Biochemist: What makes this site hard? The target is a nuclease from Rhodocytophaga, and the binder is a nanobody, which grips through three variable loops, CDR1 to CDR3.

Structural biologist: The surface is mixed. Greasy and aromatic side chains want hydrophobic partners, yet acidic residues sit among them and want hydrogen bonds or positive charge. A binder must satisfy both within a few ångströms.

Biochemist: Here are the sequences, numbered straight along each chain rather than by an antibody scheme.
Target: MANDTKQTLLQAAEGLLYPSESDYPFEYFEWQTTSDKLSKKEMRQLSGLSTGVPVQTISLDKFFEPVTQVQDWYGEEEKAGTEKFKNLRQVLESNLQNIQVFKAGKVEATVYIAGKDAQGKRAGLSTKVVET
Starting nanobody: QVQLVETGGGSVQAGDSLTLSCAASERTLSILIMGWYRQVPGKEREPVAALNKQFGTENYADSVEGRFTISRDNAKNTMYLRMSSLKPEDTAVYYCAALAFEKDFKLTTYWGQGTQVTVSS

The two are predicted to dock like this:
């Protein structure tokens, strides 16, 4: 049920840090709604953000692109990290329907990867990015 | 807008050591990997050594492993390449490069201007 989805997502994200100016782990979250698609206004309300916090939508492809491609300099640890991020994406897509990705904030932002779980609840993983 | 400035190039004899420095602009926190490439005229640039910020790992080209050491000083936003046991084959223009995490979820590679290293027999 909800606990099974939570454990599955957290296991896939275990040990991963999303890179930016500071590296943050993924955390599980749920939103109290069964809506298939959320507006930015609904997302703010569900996450308790003020109306002044900017929210952007981004595609799942765009979020995962920098962490799922091998670069020239990558050694074994970097390649293993890339494979773990590919697995995380597959696990998200296998356990969540209608995934939406929201970036809330400017310099220090929270990224919410939200989808609809098997119980119709909006849930997913969040992380933080620092961009200056 | 990461700007990279290489220093420390020059002419040395085979067997000598030389240390290259790469100073990054004030905005280096978004850099994920910093490293060195080199280019011999008429050939493509080749990777030499790299440092990963997140994992702390060092990666070296086979031709320099055991002779070159990459390091960083985070307080000075500076990366170093200590080159020991230099050979005439190490003669090249050495480029500092940085792979940076840019806003809008983009990775961008920034390049320095290059510094000449010449190793005489």
């Amino acid at each position: 049920m909800a606990n099974d989805t939570k454990q599955t997502l957290l296991q896939a994200a275990e040990g991963l840090l999303y890179p930016s100016e500071s590296d943050y782990p993924f955390e599980y979250f749920e939103w109290q709604t069964t809506s298939d698609k959320l507006s930015k206004k609904e997302m703010r309300q569900l996450s308790g953000l003020s109306t002044g916090v900017p929210v952007q939508t981004i595609s799942l492809d765009k979020f995962f692109e920098p962490v799922t491609q091998v670069q020239d300099w990558y050694g074994e640890e970097e390649k293993a990290g890339t494979e773990k991020f590919k697995n995380l994406r597959q696990v998200l897509e296998s356990n969540l329907q209608n995934i939406q990705v929201f970036k809330a904030g400017k310099v220090e932002a929270t990224v919410y990867i939200a989808g609809k779980d098997a119980q119709g609840k909006r849930a997913g993983l969040s992380t933080k990015v620092v961009e200056t | 807008q990461v700007q990279l400035v290489e220093t420390g190039g020059g002419s040395v004899q085979a067997g000598d050591s030389l240390t290259l420095s790469c100073a990054a602009s004030e905005r280096t926190l978004s850099i994920l990997i910093m490293g060195w490439y080199r280019q011999v005229p008429g050939k493509e640039r080749e990777p030499v050594a790299a440092l990963n910020k997140q994992f702390g790992t060092e990666n070296y080209a086979d031709s320099v492993e055991g002779r070159f050491t990459i390091s960083r000083d985070n307080a000075k936003n500076t990366m170093y390449l200590r080159m020991s046991s230099l050979k005439p084959e190490d003669t090249a223009v050495y480029y500092c490069a940085a792979l940076a995490f840019e806003k809008d979820f983009k990775l961008t590679t920034y390049w320095g201007q290059g510094t000449q290293v010449t190793v005489s027999s």

Structural biologist: One caution: nothing here is measured. The structures are modelled, and each binding change reflects how a structure prediction model rates that variant's interface.

Biochemist: The first mutant pairs L29→S in CDR1 with K103→P in CDR3. L29 lies against the target's E21, and K103 against its E131. What happens?

Structural biologist: The pair is predicted to strengthen binding, so both swaps carry forward. S29 now hydrogen-bonds to E21, while P103 only grazes E131 and T132. A likely reason is that serine can hydrogen-bond to an acid and leucine cannot, though the swaps aren't separated.

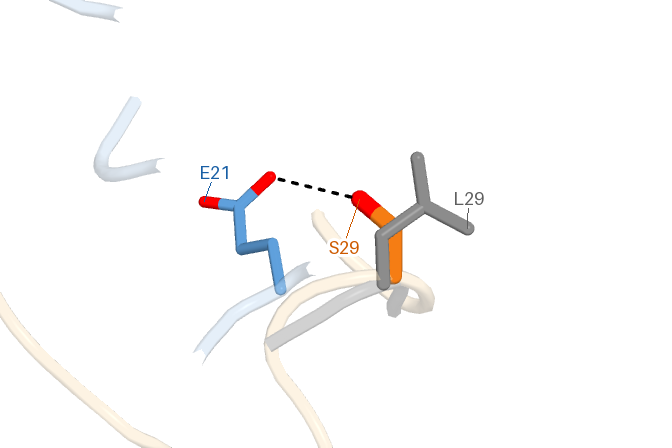
Close-up of L29→S beside target residue E21, with the old side chain in gray, the new one in orange and the target in blue. Each close-up shows one of several predicted models, with close polar atoms joined by dashes; a bond that most other predictions lack is treated as absent in the text.

Biochemist: Next, S30→I in CDR1, T57→R in CDR2 and E102→D in CDR3. S30 touches E21, T57 hydrogen-bonds to E78, and E102 just reaches E131.

Structural biologist: That mutant is predicted to weaken binding, and the current lead stays. R57 does form a salt bridge with E77, but the bond to E78 goes, I30 moves onto S20, and D102 loses touch. S29 also loses its bond to E21. Perhaps the new charge pair doesn't repay the lost polar contacts.

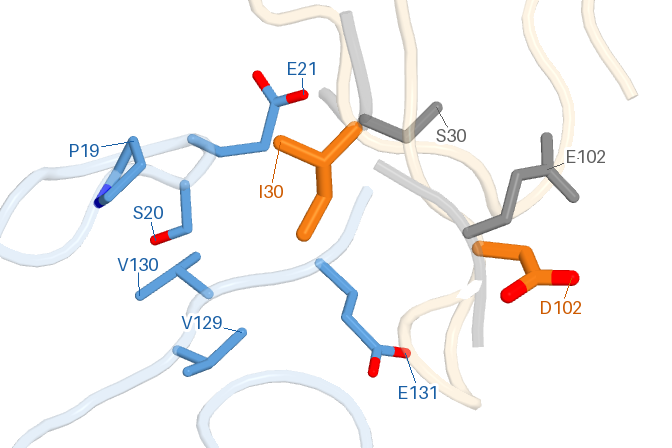
Close-up of S30→I and E102→D with target residues P19, S20, E21, V129, V130 and E131.

Biochemist: What about S29→M and G35→P in CDR1, with A97→I in CDR3? S29 bonds to E21, G35 sits at the edge of W73, and A97 rests on W73.

Structural biologist: Together they are predicted to be deleterious. M29 finds no lasting partner, P35 now presses on W73, and I97 has mostly come away from it. Methionine's side chain can't replace serine's hydrogen bond to E21, which may be part of the cost.

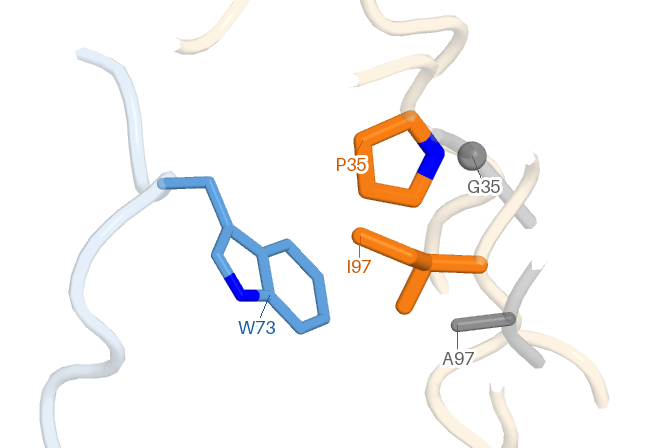
Close-up of G35→P and A97→I with target residue W73.

Biochemist: Now two arginines: S30→R, where the serine touches E21, and P103→R, where the proline skims E131 and T132.

Structural biologist: Predicted to be neutral, so the current lead is unchanged. R30 still lies against E21 and R103 still skims the same two residues. Neither arginine forms a salt bridge in the model, which fits the flat result.

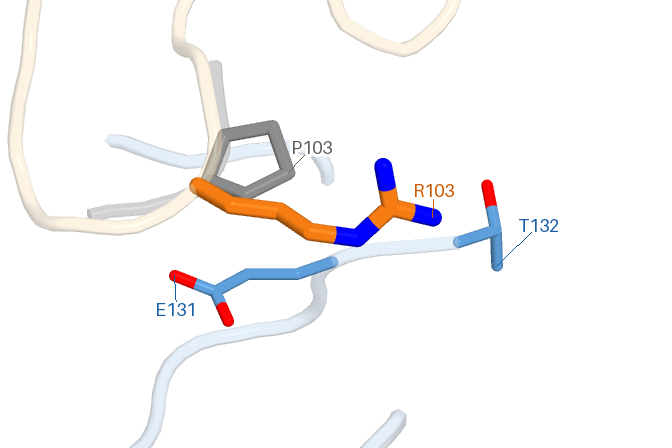
Close-up of P103→R with target residues E131 and T132.

Biochemist: Then N52→Y in CDR2 with F105→W in CDR3. N52 hydrogen-bonds to E78. F105 fills a pocket made by Y18, I58, K62, F63, K103 and V111.

Structural biologist: Binding is predicted to diminish sharply. W105 keeps every one of those pocket neighbors, while Y52 leans on W73, Y74 and E78 and hydrogen-bonds to the backbone of W73 and Y74. The contact list looks healthy, so it doesn't explain the drop; the bulk of two larger side chains is one possibility.

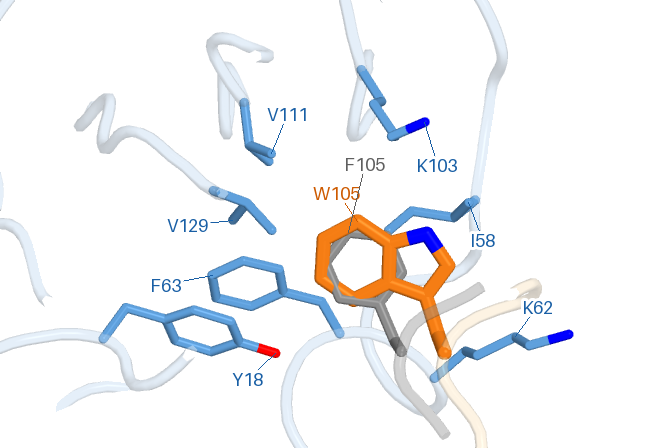
Close-up of F105→W with target residues Y18, I58, K62, F63, K103, V111 and V129.

Biochemist: The same pocket again, with F105→Y, plus S29→E in CDR1, where the serine bonds to E21.

Structural biologist: This one, too, is predicted to weaken binding by a wide margin. Y105 drops K103 and V111 and picks up P66, and E29 sits against E21. Two acids side by side should repel, and tyrosine brings a polar hydroxyl to a largely greasy pocket. Either could contribute.

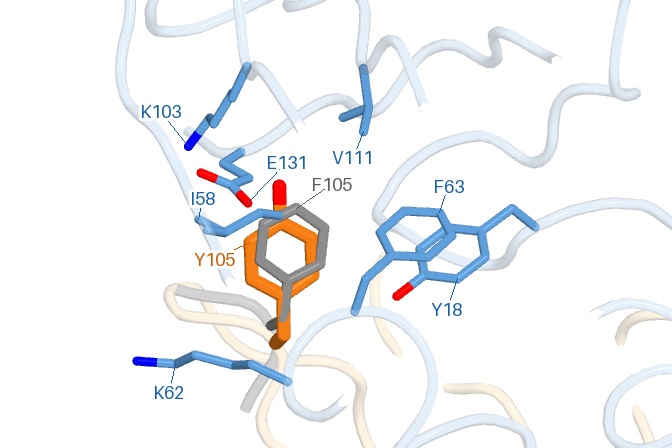
Close-up of F105→Y with target residues Y18, I58, K62, F63, K103, V111 and E131.

Biochemist: Consider A97→I and F101→D, both in CDR3. A97 rests on W73; F101 covers Y18, S20 and E131.

Structural biologist: Predicted binding falls heavily. I97 keeps W73, but D101 reaches only the fringe of P19 and S20. Aspartate is small, charged and close to an acidic patch, so it probably can't do the phenylalanine's job.

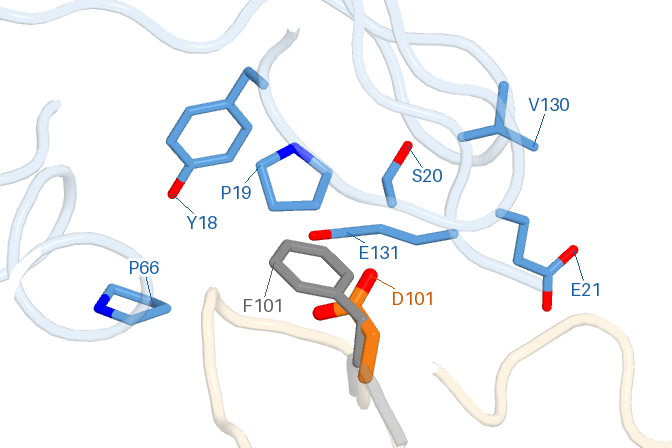
Close-up of F101→D with target residues Y18, P19, S20, E21, P66, V130 and E131.

Biochemist: How about F55→Y in CDR2 with E102→L in CDR3? F55 lies along E77 and E78, and E102 is at the margin near E131.

Structural biologist: No real change is predicted, so neither swap is kept. Y55 covers the same two glutamates, and L102 stays marginal. Tyrosine keeps the aromatic ring, which probably explains why so little moves.

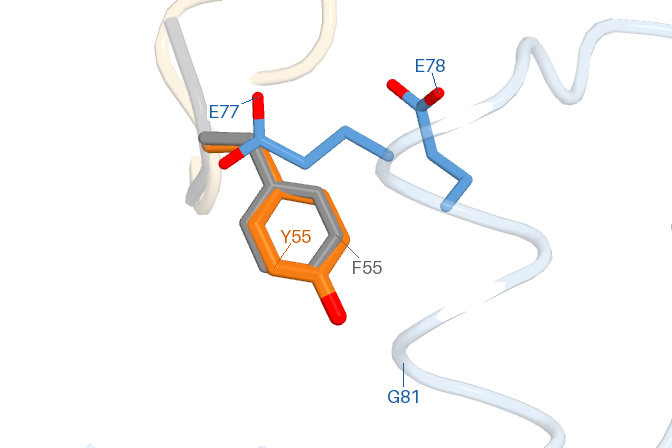
Close-up of F55→Y with target residues E77, E78 and G81.

Biochemist: F55→Y returns, now with E58→T in CDR2 and F101→L in CDR3. E58 has no lasting contact; F101 touches Y18, S20 and E131.

Structural biologist: The trio is predicted to boost binding and becomes the current lead, with all three swaps carried forward. L101 settles on P66 instead, Y55 holds E77 and E78, and T58 stays free. S30 gains S20 and a hydrogen bond to E21's backbone, though N52 lets go of E78. Leucine is still greasy enough for a proline, but the contacts don't show which swap matters.

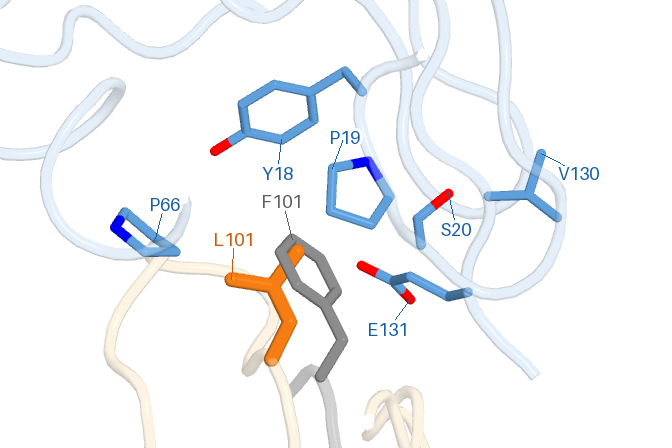
Close-up of F101→L with target residues Y18, P19, S20, P66, V130 and E131.

Biochemist: Against that lead, L32→D in CDR1, N59→I in CDR2 and F105→I in CDR3. L32 sits on P19, N59 hydrogen-bonds to E78 and to W73's backbone, and F105 fills its pocket.

Structural biologist: A large loss is predicted. D32 ends up near D23, like charge facing like. I59 has no polar group to keep the hydrogen bonds, and I105 holds only K62 and K103. Each change plausibly hurts, and they can't be ranked.

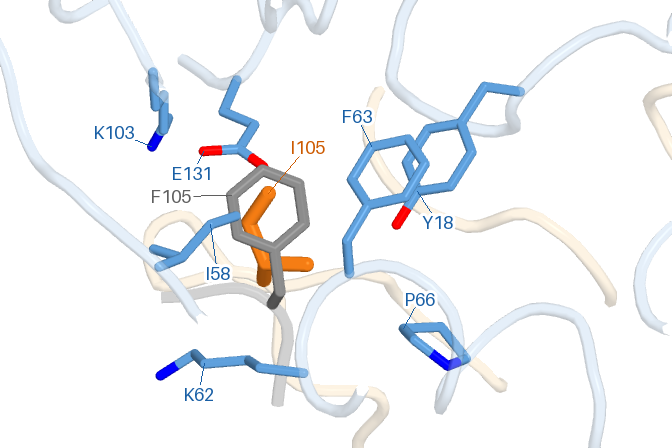
Close-up of F105→I with target residues Y18, I58, K62, F63, P66, K103 and E131.

Biochemist: Q54→V in CDR2 and D104→E in CDR3? Q54 hydrogen-bonds to L17's backbone and rests on P19; D104 is just within reach of K62.

Structural biologist: The mutant is predicted to weaken binding. V54 keeps P19 but loses the hydrogen bond, as a purely hydrophobic side chain must. E104 remains peripheral.

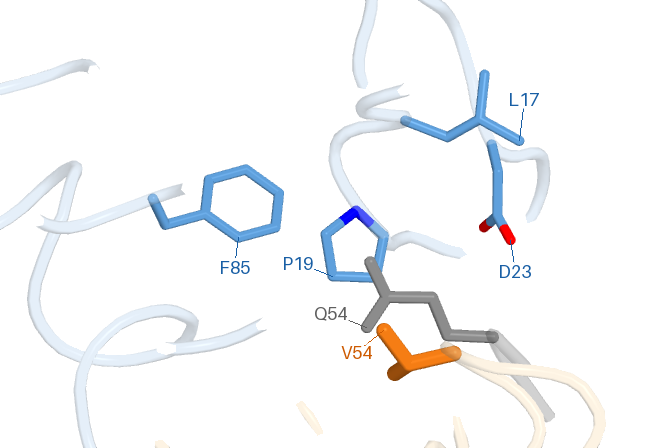
Close-up of Q54→V with target residues L17, P19, D23 and F85.

Biochemist: Next, R27→D and S30→Y in CDR1, with F105→L in CDR3. R27 only brushes T132. S30 touches S20 and hydrogen-bonds to the backbone of E21 and V130.

Structural biologist: Predicted to be deleterious. Y30 spreads over P19, S20 and E21, yet L105 keeps just F63 of the whole pocket. Leucine is smaller than phenylalanine and has no ring, so poorer filling is a fair guess.

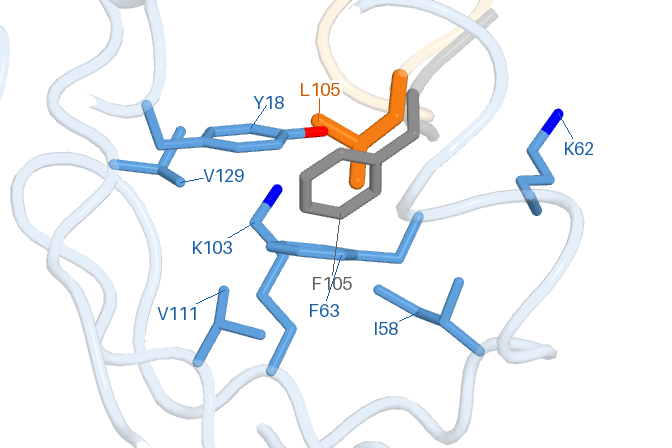
Close-up of F105→L with target residues Y18, I58, K62, F63, K103, V111 and V129.

Biochemist: I33→K in CDR1 and L101→Y in CDR3. I33 rests on Y74, L101 on P66.

Structural biologist: Binding is predicted to drop a long way, even though the new contacts look attractive: K33 forms a salt bridge with E78, and Y101 hydrogen-bonds to E131. The whole binder shifts on the target, however, and S30 loses its contacts with S20 and E21. New polar bonds may not pay for that rearrangement.

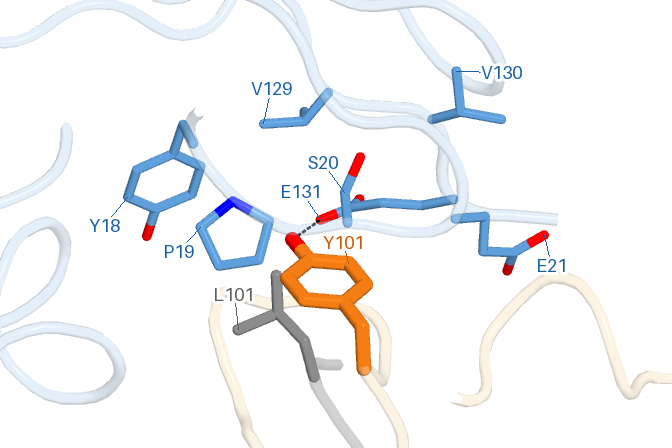
Close-up of L101→Y with target residues Y18, P19, S20, E21, V129, V130 and E131.

Biochemist: S30→H and L32→E in CDR1, with N59→D in CDR2. The old residues are the S30 backbone bonder, L32 on P19, and N59 bonded to W73's backbone and E78.

Structural biologist: Again a severe weakening is predicted. H30 reaches P19 and S20, E32 touches nothing lastingly, and D59 keeps W73 but loses both hydrogen bonds. An acid at 59 would face E78, a probable source of repulsion.

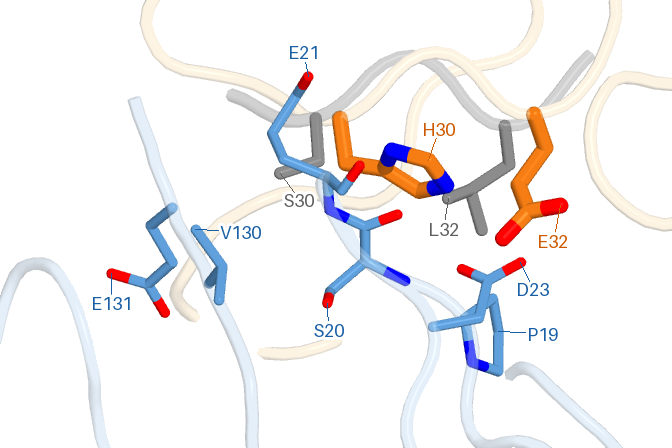
Close-up of S30→H and L32→E with target residues P19, S20, E21, D23, V130 and E131.

Biochemist: Now all-hydrophobic swaps: L32→M and I33→F in CDR1, L101→A in CDR3. They start on P19, Y74 and P66 respectively.

Structural biologist: The prediction is strongly unfavorable. M32 touches P19 and P66, and F33 spreads over W73, Y74 and E78, but A101 reaches nothing. Alanine is probably too short to replace leucine there, though the other two swaps may share the blame.

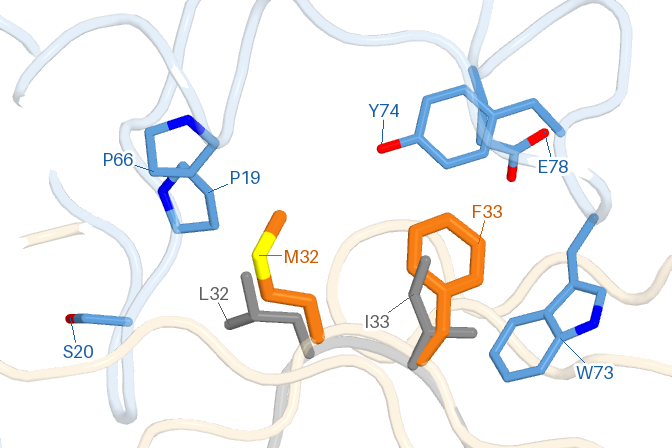
Close-up of I33→F and L32→M with target residues P19, S20, P66, W73, Y74 and E78.

Biochemist: L32→F in CDR1, with L99→A and L101→Y in CDR3? L32 sits on P19, L99 on Q71, L101 on P66.

Structural biologist: Predicted to diminish binding. F32 leaves P19 and only skims Y74, A99 trades Q71 for W73, and Y101 covers P19 and P66. S30 again loses S20 and E21. Size seems to matter at 32, but no single swap can be blamed.

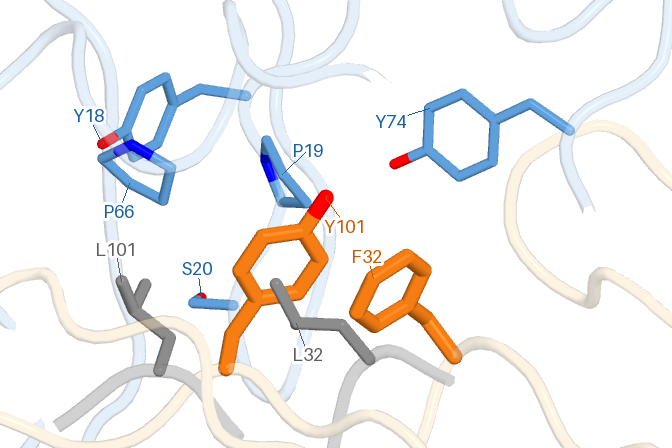
Close-up of L101→Y and L32→F with target residues Y18, P19, S20, P66 and Y74.

Biochemist: Three in CDR2: A50→Y, K53→N and T57→Y. A50 rests on W73, K53 hydrogen-bonds to the backbone of S20 and E21, and T57 touches E77 and bonds to E78.

Structural biologist: A steep loss is predicted. Y50 gains hydrogen bonds to E78 and G75's backbone, but N53 touches nothing, Y57 loses its bond to E78, and Y55 comes off both glutamates. Bulk at 50 may be crowding its neighbors.

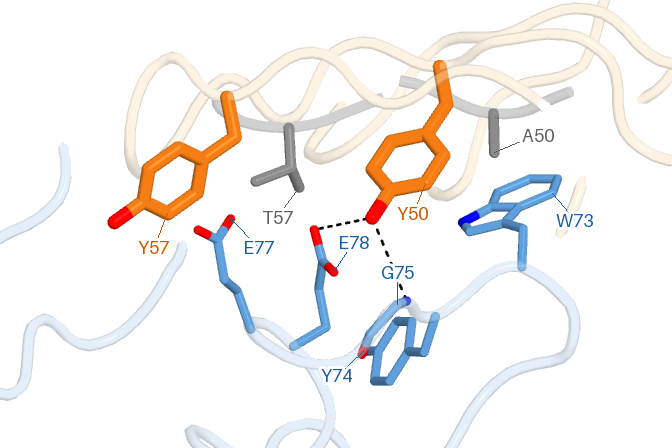
Close-up of A50→Y and T57→Y with target residues W73, Y74, G75, E77 and E78.

Biochemist: And K53→R in CDR2 with L101→F in CDR3, from the same backbone bonds and P66 contact?

Structural biologist: Predicted to be neutral, so the current lead stands. R53 keeps S20's backbone and adds a salt bridge with D23; F101 covers Y18, S20, P66 and E131. Both swaps preserve character, positive for positive and greasy for greasy.

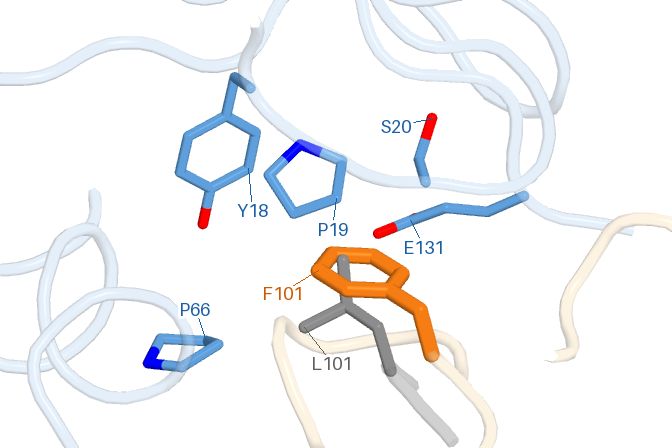
Close-up of L101→F with target residues Y18, P19, S20, P66 and E131.

Biochemist: So which design finishes on top?

Structural biologist: The mutant carrying L29→S, F55→Y, E58→T, F101→L and K103→P, predicted to bind better than the start.
Final nanobody: QVQLVETGGGSVQAGDSLTLSCAASERTSSILIMGWYRQVPGKEREPVAALNKQYGTTNYADSVEGRFTISRDNAKNTMYLRMSSLKPEDTAVYYCAALALEPDFKLTTYWGQGTQVTVSS

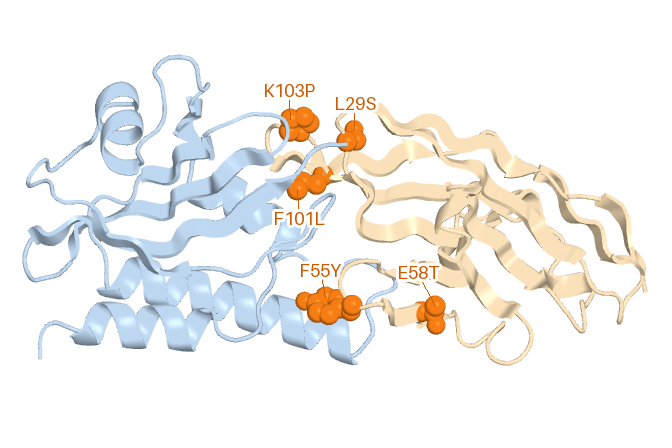
The whole final complex, with the target pale blue, the binder pale orange and the side chains that differ from the start as orange spheres.

Biochemist: What does this target want from a binder?

Structural biologist: The predictions favor phenylalanine at 105, in the pocket around Y18, I58 and F63; W, Y, I and L all appear in weaker mutants, though never alone. At 101 they favor L or F, while D, A and Y sit in losing sets. At 32, leucine on P19 looks best kept, and acids there look especially risky near D23.

Biochemist: And the polar positions?

Structural biologist: Keep a small hydrogen-bonding residue at 29, beside E21; M and E both accompany losses. Keep N59, Q54 and T57 for their hydrogen bonds, and a positive side chain at 53. An aromatic at 55 suits E77 and E78, with F and Y both tolerated. Around W73, the predictions favor leaving A50 and A97 small. Above all, avoid adding acids near the target's acidic patches, and don't trust a new salt bridge by itself: R57 and K33 each gained one in mutants predicted to bind less well. Most swaps came in groups, so these are leanings to test singly.